The target is a HIT family protein from Nocardia.

Target sequence: MVLADELVVVTHRPAQGDWVRPGYLFVEPRRHAATLDRLDDTETIAFARTVRSSISALRQVLEPAHVFTFVAGLSIAGVHLHQHVLTRPVGTARDVAWHNADSPDAPQIHASELDGLCTELAAAMSD

Starting nanobody, numbered sequentially along the chain: QVQLVEYGGGSVQAGGYLRLSCVASGSTPIISTMGWYRQAPGKERELVASITRAGIGLYADSVKGRFTISRDNAKNTVYLQMNSLKPEDTAVYYCAAADKERKEFIYWGQGTQVTVSS

This is the structural model for those sequences.
């Protein structure tokens, strides 16, 4: 987990083995909402500010070439709104698809580094 | 305005190890991520590993678990510890650096030869 408050949670995508693409975050409202238009004004403001802070923290800590944001999977029953926020590291080969977090050609960190990364991202988000 | 110089290349037998270093000089405060590329004869230059100013090291699949990148920001130096070397690691290794604004590797060293014999 990166950060949680009363309205919003930020988590890093978990490692599936010993290695993980760094800087793939999920921003989620705490209350179950299927889509963004189901948030009230207070929740919407908190969600948007958290996405902005997540992008800024990723740029500070990981120095990515690009940061992408998107929402997907909304056609799956029971899926709760979450914003994908993910980085493309400097030096990623151009033929690696930007949305493919599991590509073996994307640069990765060892999974043991993930807790430290989440701590640094949380600190950068409080700035 | 940034110069990069590599050290530590050479020849070893398979299973051996080498440590490369790269010292940056000139307008070094503009440097963000540093890294290592390599190019074998007849192949395209490929990223081996990179490291941010915060010390977050990223690795290509071919070197994961065998190579370790590290960085000393006070000395403007990046290191590549290469363990369990294979003949397939034979290449010219290039130090590279990105600047804070361009978000791509634009500064390059002249390269150092690494040769791994069977």
């Amino acid at each position: 987990m990166v950060l949680a408050d009363e309205l919003v949670v930020v988590t890093h995508r978990p490692a599936q083995g010993d290695w993980v693409r760094p800087g793939y975050l999920f921003v989620e409202p705490r209350r179950h909402a299927a889509t963004l238009d189901r948030l009230d004004d207070t929740e919407t403001i908190a969600f948007a500010r958290t996405v902005r802070s997540s992008i800024s923290a990723l740029r500070q800590v990981l120095e990515p070439a690009h940061v992408f944001t998107f929402v997907a999977g909304l056609s799956i029953a029971g899926v709760h709104l979450h914003q994908h926020v993910l980085t493309r590291p400097v030096g990623t080969a151009r033929d690696v698809a930007w949305h493919n977090a599991d590509s073996p050609d994307a640069p990765q960190i060892h999974a043991s580094e993930l807790d430290g990364l989440c701590t640094e991202l949380a600190a950068a988000m409080s700035d | 305005q940034v110069q990069l110089v590599e050290y530590g290349g050479g020849s070893v037998q398979a299973g051996g190890y080498l440590r490369l270093s790269c010292v940056a000089s000139g307008s070094t405060p503009i440097i963000s991520t540093m890294g290592w590329y390599r190019q074998a004869p007849g192949k395209e230059r490929e990223l081996v590993a990179s490291i941010t100013r915060a010390g977050i090291g990223l690795y290509a699949d071919s070197v994961k678990g065998r190579f370790t990148i590290s960085r000393d920001n006070a000395k403007n130096t990046v290191y590549l510890q290469m363990n369990s070397l294979k003949p397939e690691d034979t290449a010219v290794y290039y130090c590279a650096a990105a600047d804070k604004e361009r978000k791509e590797f634009i500064y390059w060293g002249q390269g150092t030869q690494v040769t791994v014999s069977s």

Every structure and outcome here is a computed prediction, and none is a measurement.

Trial 1. Does R53->H + Y59->N leave the nanobody's predicted binding unchanged?

Result: No, it goes down, and the starting design remains the parent, the best design so far. In its CDR2, R53 rests against target E63 and makes a backbone hydrogen bond to it, while Y59 touches target W19 and pairs backbones with target Q108. The variant cannot be placed reliably, so either smaller side chain could be responsible.

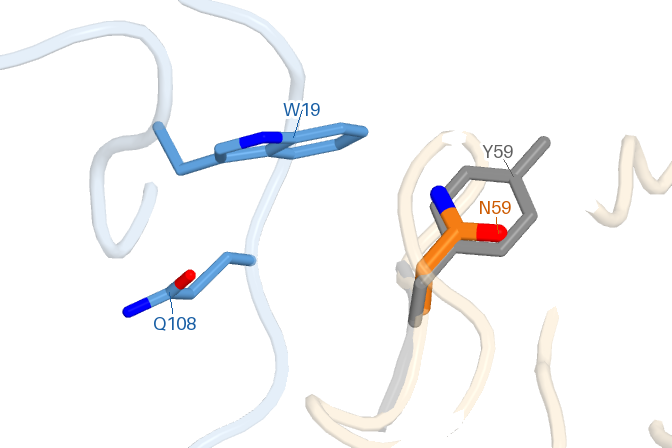
Y59->N near target W19 and Q108, with the old side chain gray, the new one orange and target residues blue. The close-ups each come from a single predicted structure, whose polar contacts are dashed; the discussion ignores those that don't recur across predictions.

Trial 2. Say we engineer K103->N + E104->V into the binder. Gain, loss, or no real change in predicted binding?

Result: Loss. In CDR3, K103 lies against target A65, whereas the shorter asparagine only grazes target E63, P64, A65 and V90. Binder position 104 brushes target V90 either way, making 103 the likelier cause.

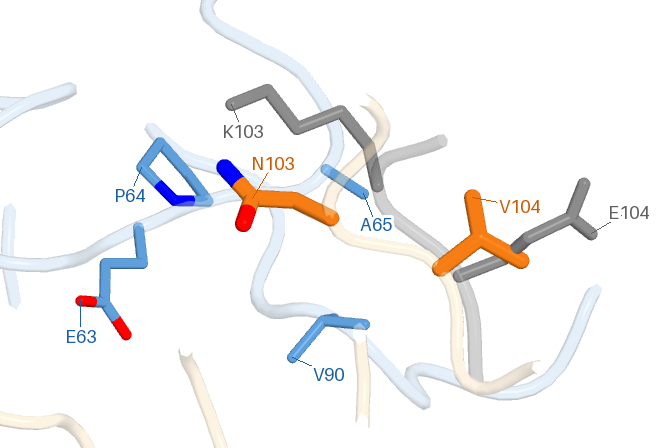
K103->N + E104->V with target E63, P64, A65 and V90.

Trial 3. Relative to the parent, would K103->L be expected to raise or lower binding?

Result: Lower it, most likely. Leucine trades lysine's contact with target A65 for glancing touches there and nearby. Although hydrophobic, its branched side chain seems to fit this spot less well than flexible lysine.

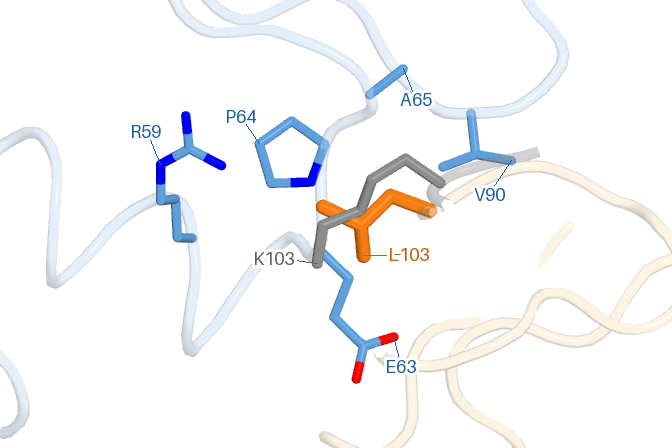
K103->L with target R59, E63, P64, A65 and V90.

Trial 4. Does P29->D + K103->R leave predicted binding unchanged?

Result: No, it goes up, and this variant becomes the parent. R103 keeps the contact with target A65, despite sitting near the like charge of target R59. Binder position 29, in CDR1, has no lasting contact before or after. The contacts do not explain the gain, and neither substitution can be credited alone.

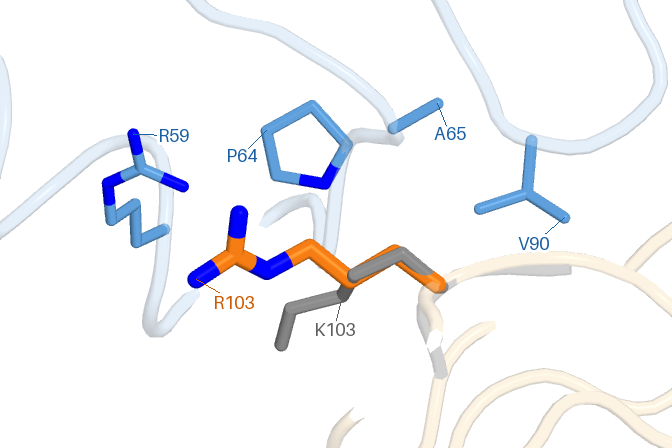
K103->R with target R59, P64, A65 and V90.

Trial 5. Say we introduce D29->P + R103->N. Gain, loss, or no real change in modelled binding?

Result: A large loss, with no dependable model of the complex. The variant amounts to the starting design with asparagine at 103, which suggests that asparagine is a poor replacement for a long side chain against target A65.

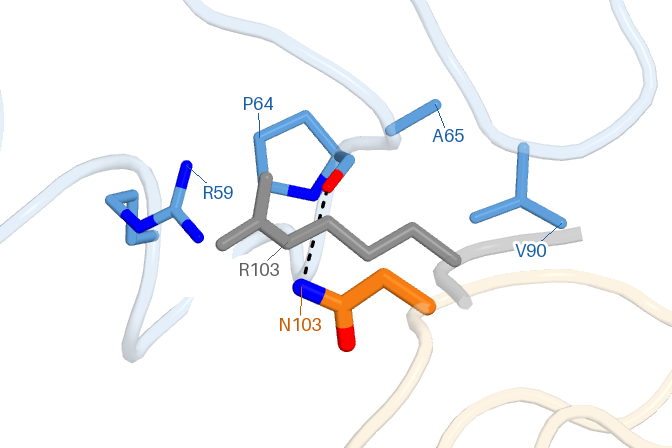
R103->N with target R59, P64, A65 and V90.

Trial 6. Would R53->L + F105->L be expected to raise or lower binding relative to the parent?

Result: Lower it sharply, most likely. Leucine at 53 removes a positive charge beside target E63, and leucine at 105 removes the CDR3 ring that covers target V90 and G91. Either could matter, but the variant's placement is too uncertain to show new contacts.

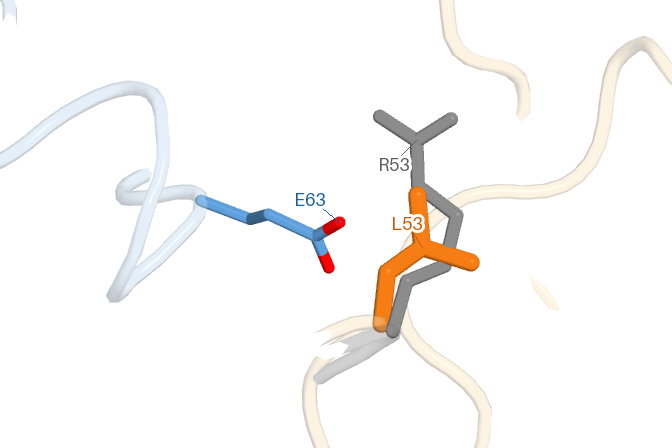
R53->L beside target E63, with the variant superimposed on the parent's pose.

Trial 7. Does S32->K + E104->L leave computed binding unchanged?

Result: No, it goes down. In CDR1, K32 presses on target E63, which serine only skims. Meanwhile binder R53 stops packing against E63, and binder T52 loses a hydrogen bond to the backbone of target V61. Position 104 still just brushes target V90, so lysine may be displacing CDR2, though its effect is not isolated.

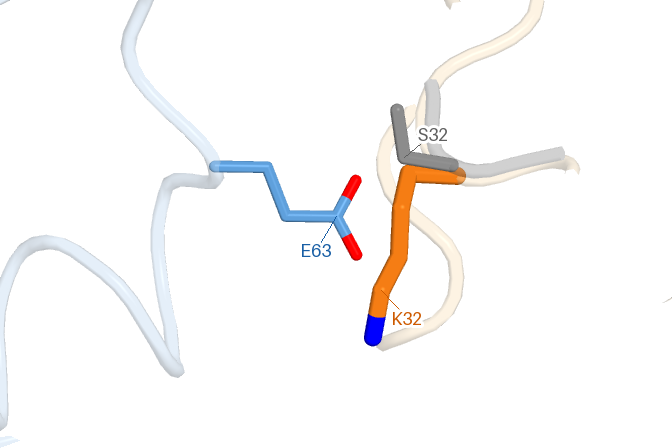
S32->K beside target E63.

Trial 8. Say we build in S32->G + L58->W. Gain, loss, or no real change in predicted binding?

Result: A large loss, leaving no trustworthy binding geometry. The parent's L58, in CDR2, nestles among target P22, P89 and P107, where tryptophan may be too bulky. Glycine at 32 gives up little contact but could loosen CDR1.

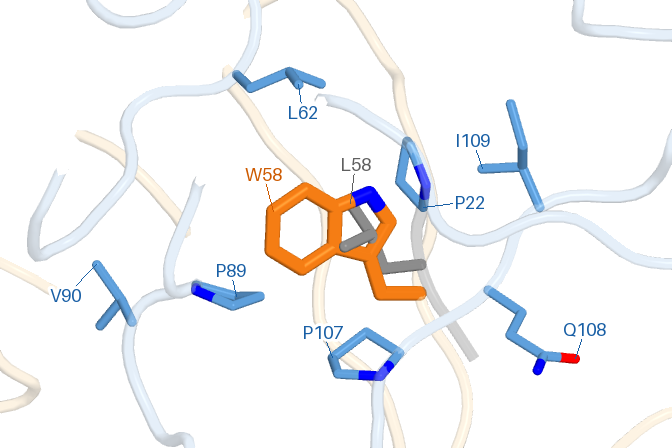
L58->W with target P22, L62, P89, V90, P107, Q108 and I109.

Trial 9. Relative to the parent, should we expect S32->N + R103->Q to raise or lower binding?

Result: Lower it, most likely. Like lysine before it, N32 settles against target E63 while binder R53 loses its packing there, hinting that the two positions compete. Q103 also has only a faint touch on target A65, so both substitutions may contribute.

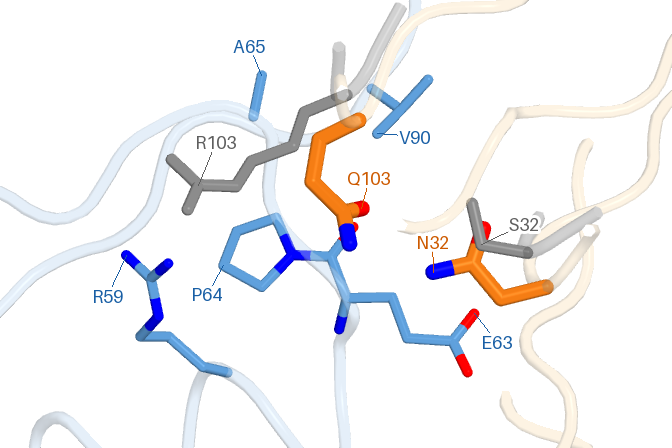
S32->N + R103->Q with target R59, E63, P64, A65 and V90.

Trial 10. Does F105->I leave predicted binding unchanged?

Result: No, it goes down. Phenylalanine spans target V90 and G91, but isoleucine reaches only V90. Binder T33 and A98 also come to rest on V90, while framework L47 leaves G91. Glycine exposes its backbone, and a flat ring probably covers that surface better than a branched chain.

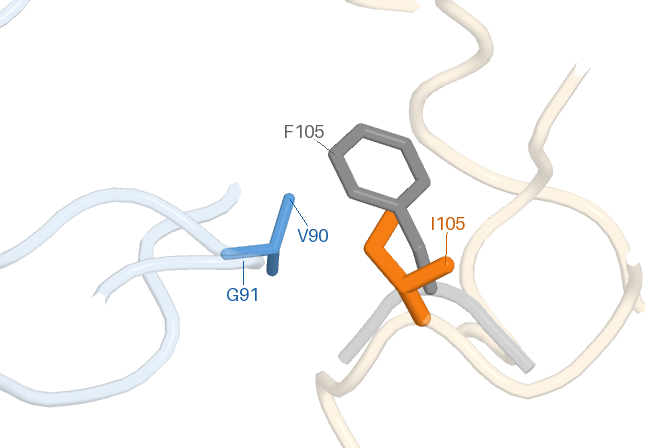
F105->I with target V90 and G91.

Trial 11. Say we engineer T33->D + F105->Y into the parent. Gain, loss, or no real change in expected binding?

Result: A large loss, and the binder finds no convincing position. The parent's T33, in CDR1, hydrogen-bonds to target E63, so aspartate would put one negative charge against another. Tyrosine adds a hydroxyl near target V90 and G91. Repulsion is a plausible cause, but the substitutions are not separated.

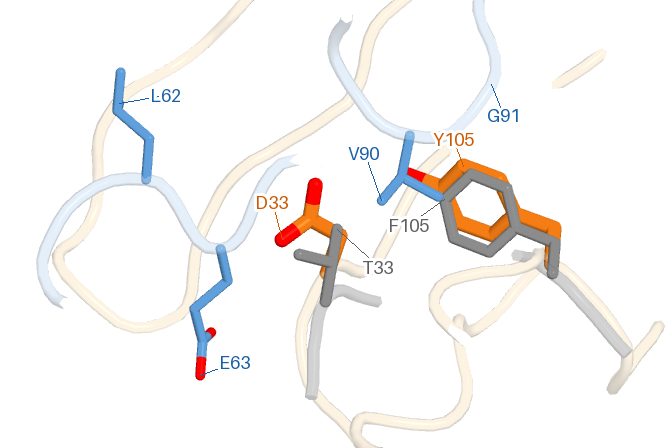
T33->D + F105->Y with target L62, E63, V90 and G91.

Trial 12. Would L58->F be expected to raise or lower binding relative to the parent?

Result: Lower it, most likely. Phenylalanine keeps leucine's contacts with target P22, P89 and P107 and adds target L62 and I109, so lost contact is not the explanation. Together with the tryptophan variant, this suggests that a rigid aromatic ring fits awkwardly here.

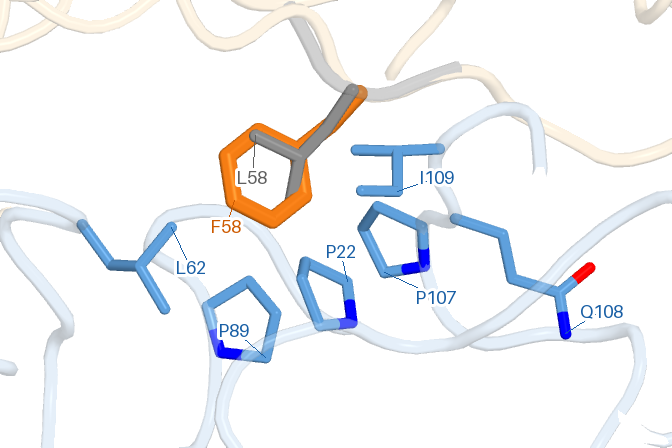
L58->F with target P22, L62, P89, P107, Q108 and I109.

Trial 13. Does I56->D + L58->M leave modelled binding unchanged?

Result: No, it falls steeply, and the complex has no reliable arrangement. Binder I56, in CDR2, leans on target L62, and burying a charge against leucine is generally costly. Methionine keeps position 58 hydrophobic, so aspartate is the stronger suspect, though unproven.

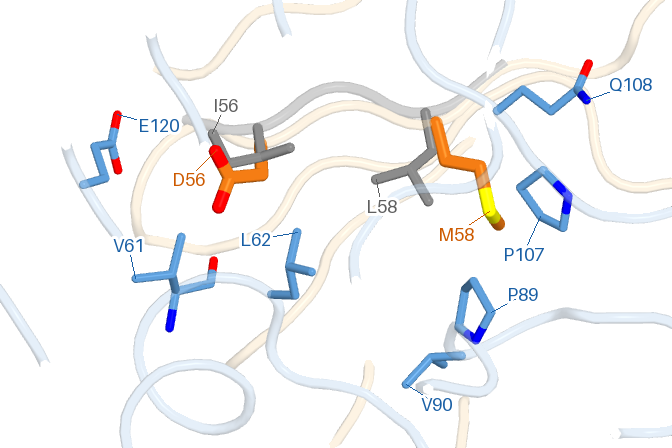
I56->D + L58->M overlaid on the parent's pose, with target V61, L62, P89, V90, P107, Q108 and E120.

Trial 14. Say we make T52->P. Gain, loss, or no real change in predicted binding?

Result: Gain, and this is the new parent. Proline stays against target L62 and E63 but gives up threonine's hydrogen bond to the backbone of target V61. Binder L58 picks up target I109, while binder I56 leaves target L62. Proline's ring may hold CDR2 in a shape worth more than the lost bond.

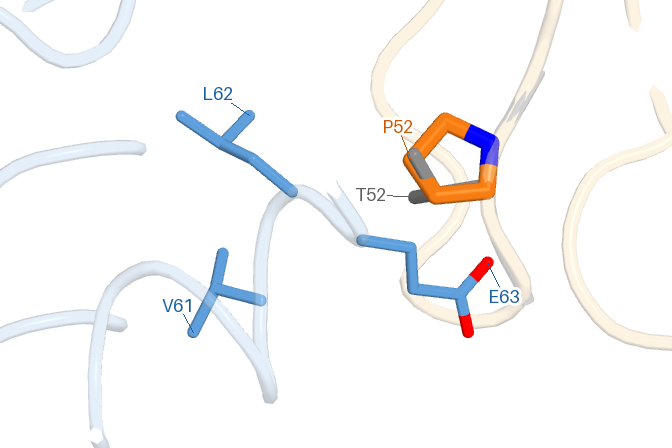
T52->P with target V61, L62 and E63.

Trial 15. Relative to the parent, would R103->G be expected to raise or lower binding?

Result: Neither; binding likely stays about the same, and the parent is kept. Here R103 lies directly against target R59, whereas glycine only grazes target A65 and V90. Relief from charge repulsion may offset the lost packing. In this parent, at least, a long positive side chain appears dispensable.

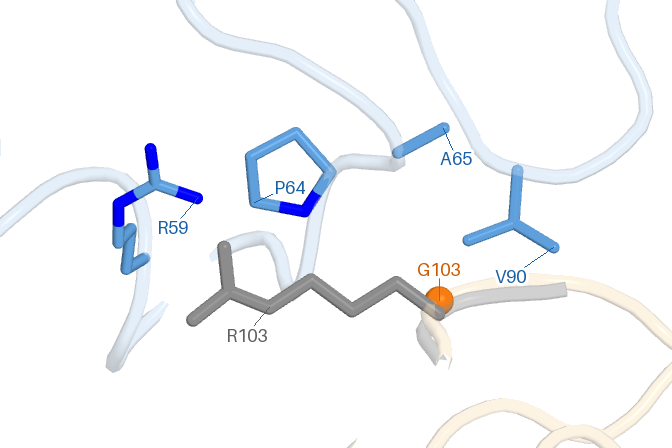
R103->G with target R59, P64, A65 and V90.

Trial 16. Does I30->R + L58->M leave predicted binding unchanged?

Result: No, it goes up, and both substitutions enter the parent. M58 retains target P22 and P107 but releases P89 and I109, and binder D61 gains a hydrogen bond to target Q108. Binder L47, I56 and Y59 lose their packing against target G91, L117 and W19, respectively. Position 30, in CDR1, makes no sustained contact as either residue. Flexible methionine may let the binder shift toward Q108, but the credit cannot be divided.

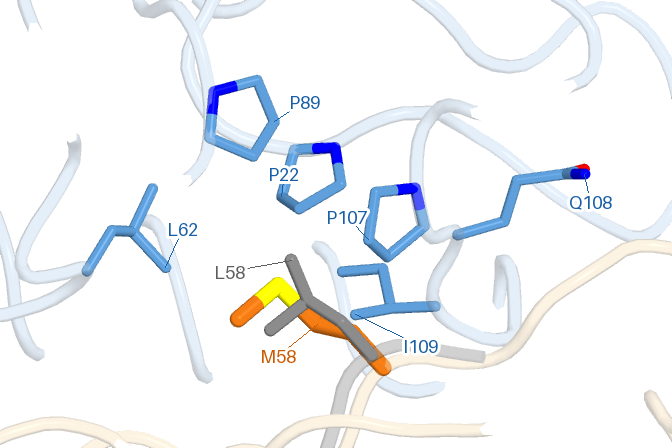
L58->M with target P22, L62, P89, P107, Q108 and I109.

Trial 17. Say we introduce S32->G + P52->T. Gain, loss, or no real change in computed binding?

Result: Loss, so the parent stands. T52 restores the hydrogen bond to target V61 and binder I56 returns to target L62, but binder A54 comes away from V61. Position 32 only skims target E63 either way. This agrees with proline's advantage in trial 14, although glycine may contribute.

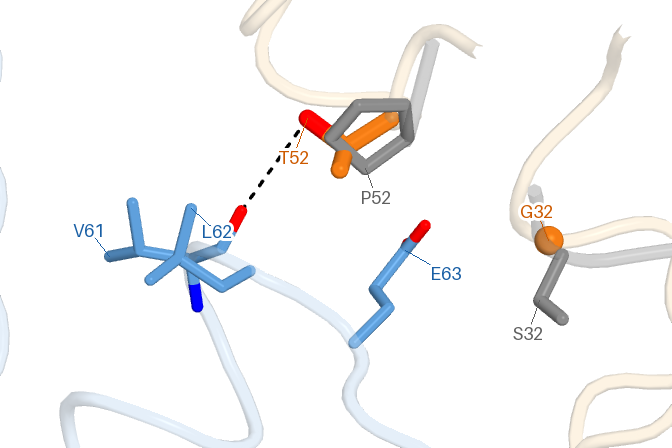
S32->G + P52->T with target V61, L62 and E63.

The best design overall comes from trial 16. It carries P29->D + I30->R + T52->P + L58->M + K103->R, has a confidently modelled interface, and is predicted to bind far better than the start.

Final sequence: QVQLVEYGGGSVQAGGYLRLSCVASGSTDRISTMGWYRQAPGKERELVASIPRAGIGMYADSVKGRFTISRDNAKNTVYLQMNSLKPEDTAVYYCAAADKERREFIYWGQGTQVTVSS

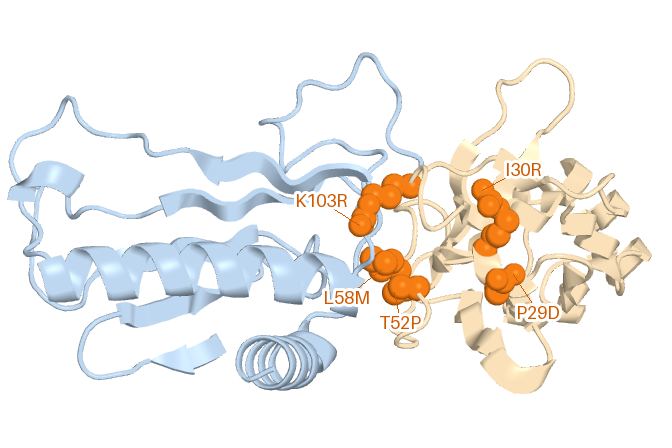
The whole final complex, with the target pale blue, the binder pale orange and side chains that differ from the start as orange spheres.

The predictions favor a binder that surrounds target E63 with polar partners: threonine at 33 for hydrogen bonding and arginine at 53, which forms a salt bridge in the final design. Beside them, they favor proline at 52 against target L62 and E63, with binder A54 against target V61. Position 58 suits a nonaromatic hydrophobic side chain, methionine or leucine, against target P22 and P107, while position 105 suits phenylalanine across target V90 and G91.

Target Q108 is held by hydrogen bonds from the backbone of binder Y59 and from framework D61 and K64. The framework also supplies packing, with K64 on target W19 and L47 on target P107. At binder position 103, lysine or arginine fares better than the mid-sized neutral residues tried, although glycine matches arginine once P52 is present. Binder D29 and R30 accompany gains but have no demonstrated role of their own.

The predictions disfavor aromatic bulk at binder position 58 and branched aliphatic replacements for F105. More tentatively, since the evidence comes from paired substitutions, they disfavor aspartate at 33 or 56, replacing R53, and larger side chains at 32 that crowd target E63.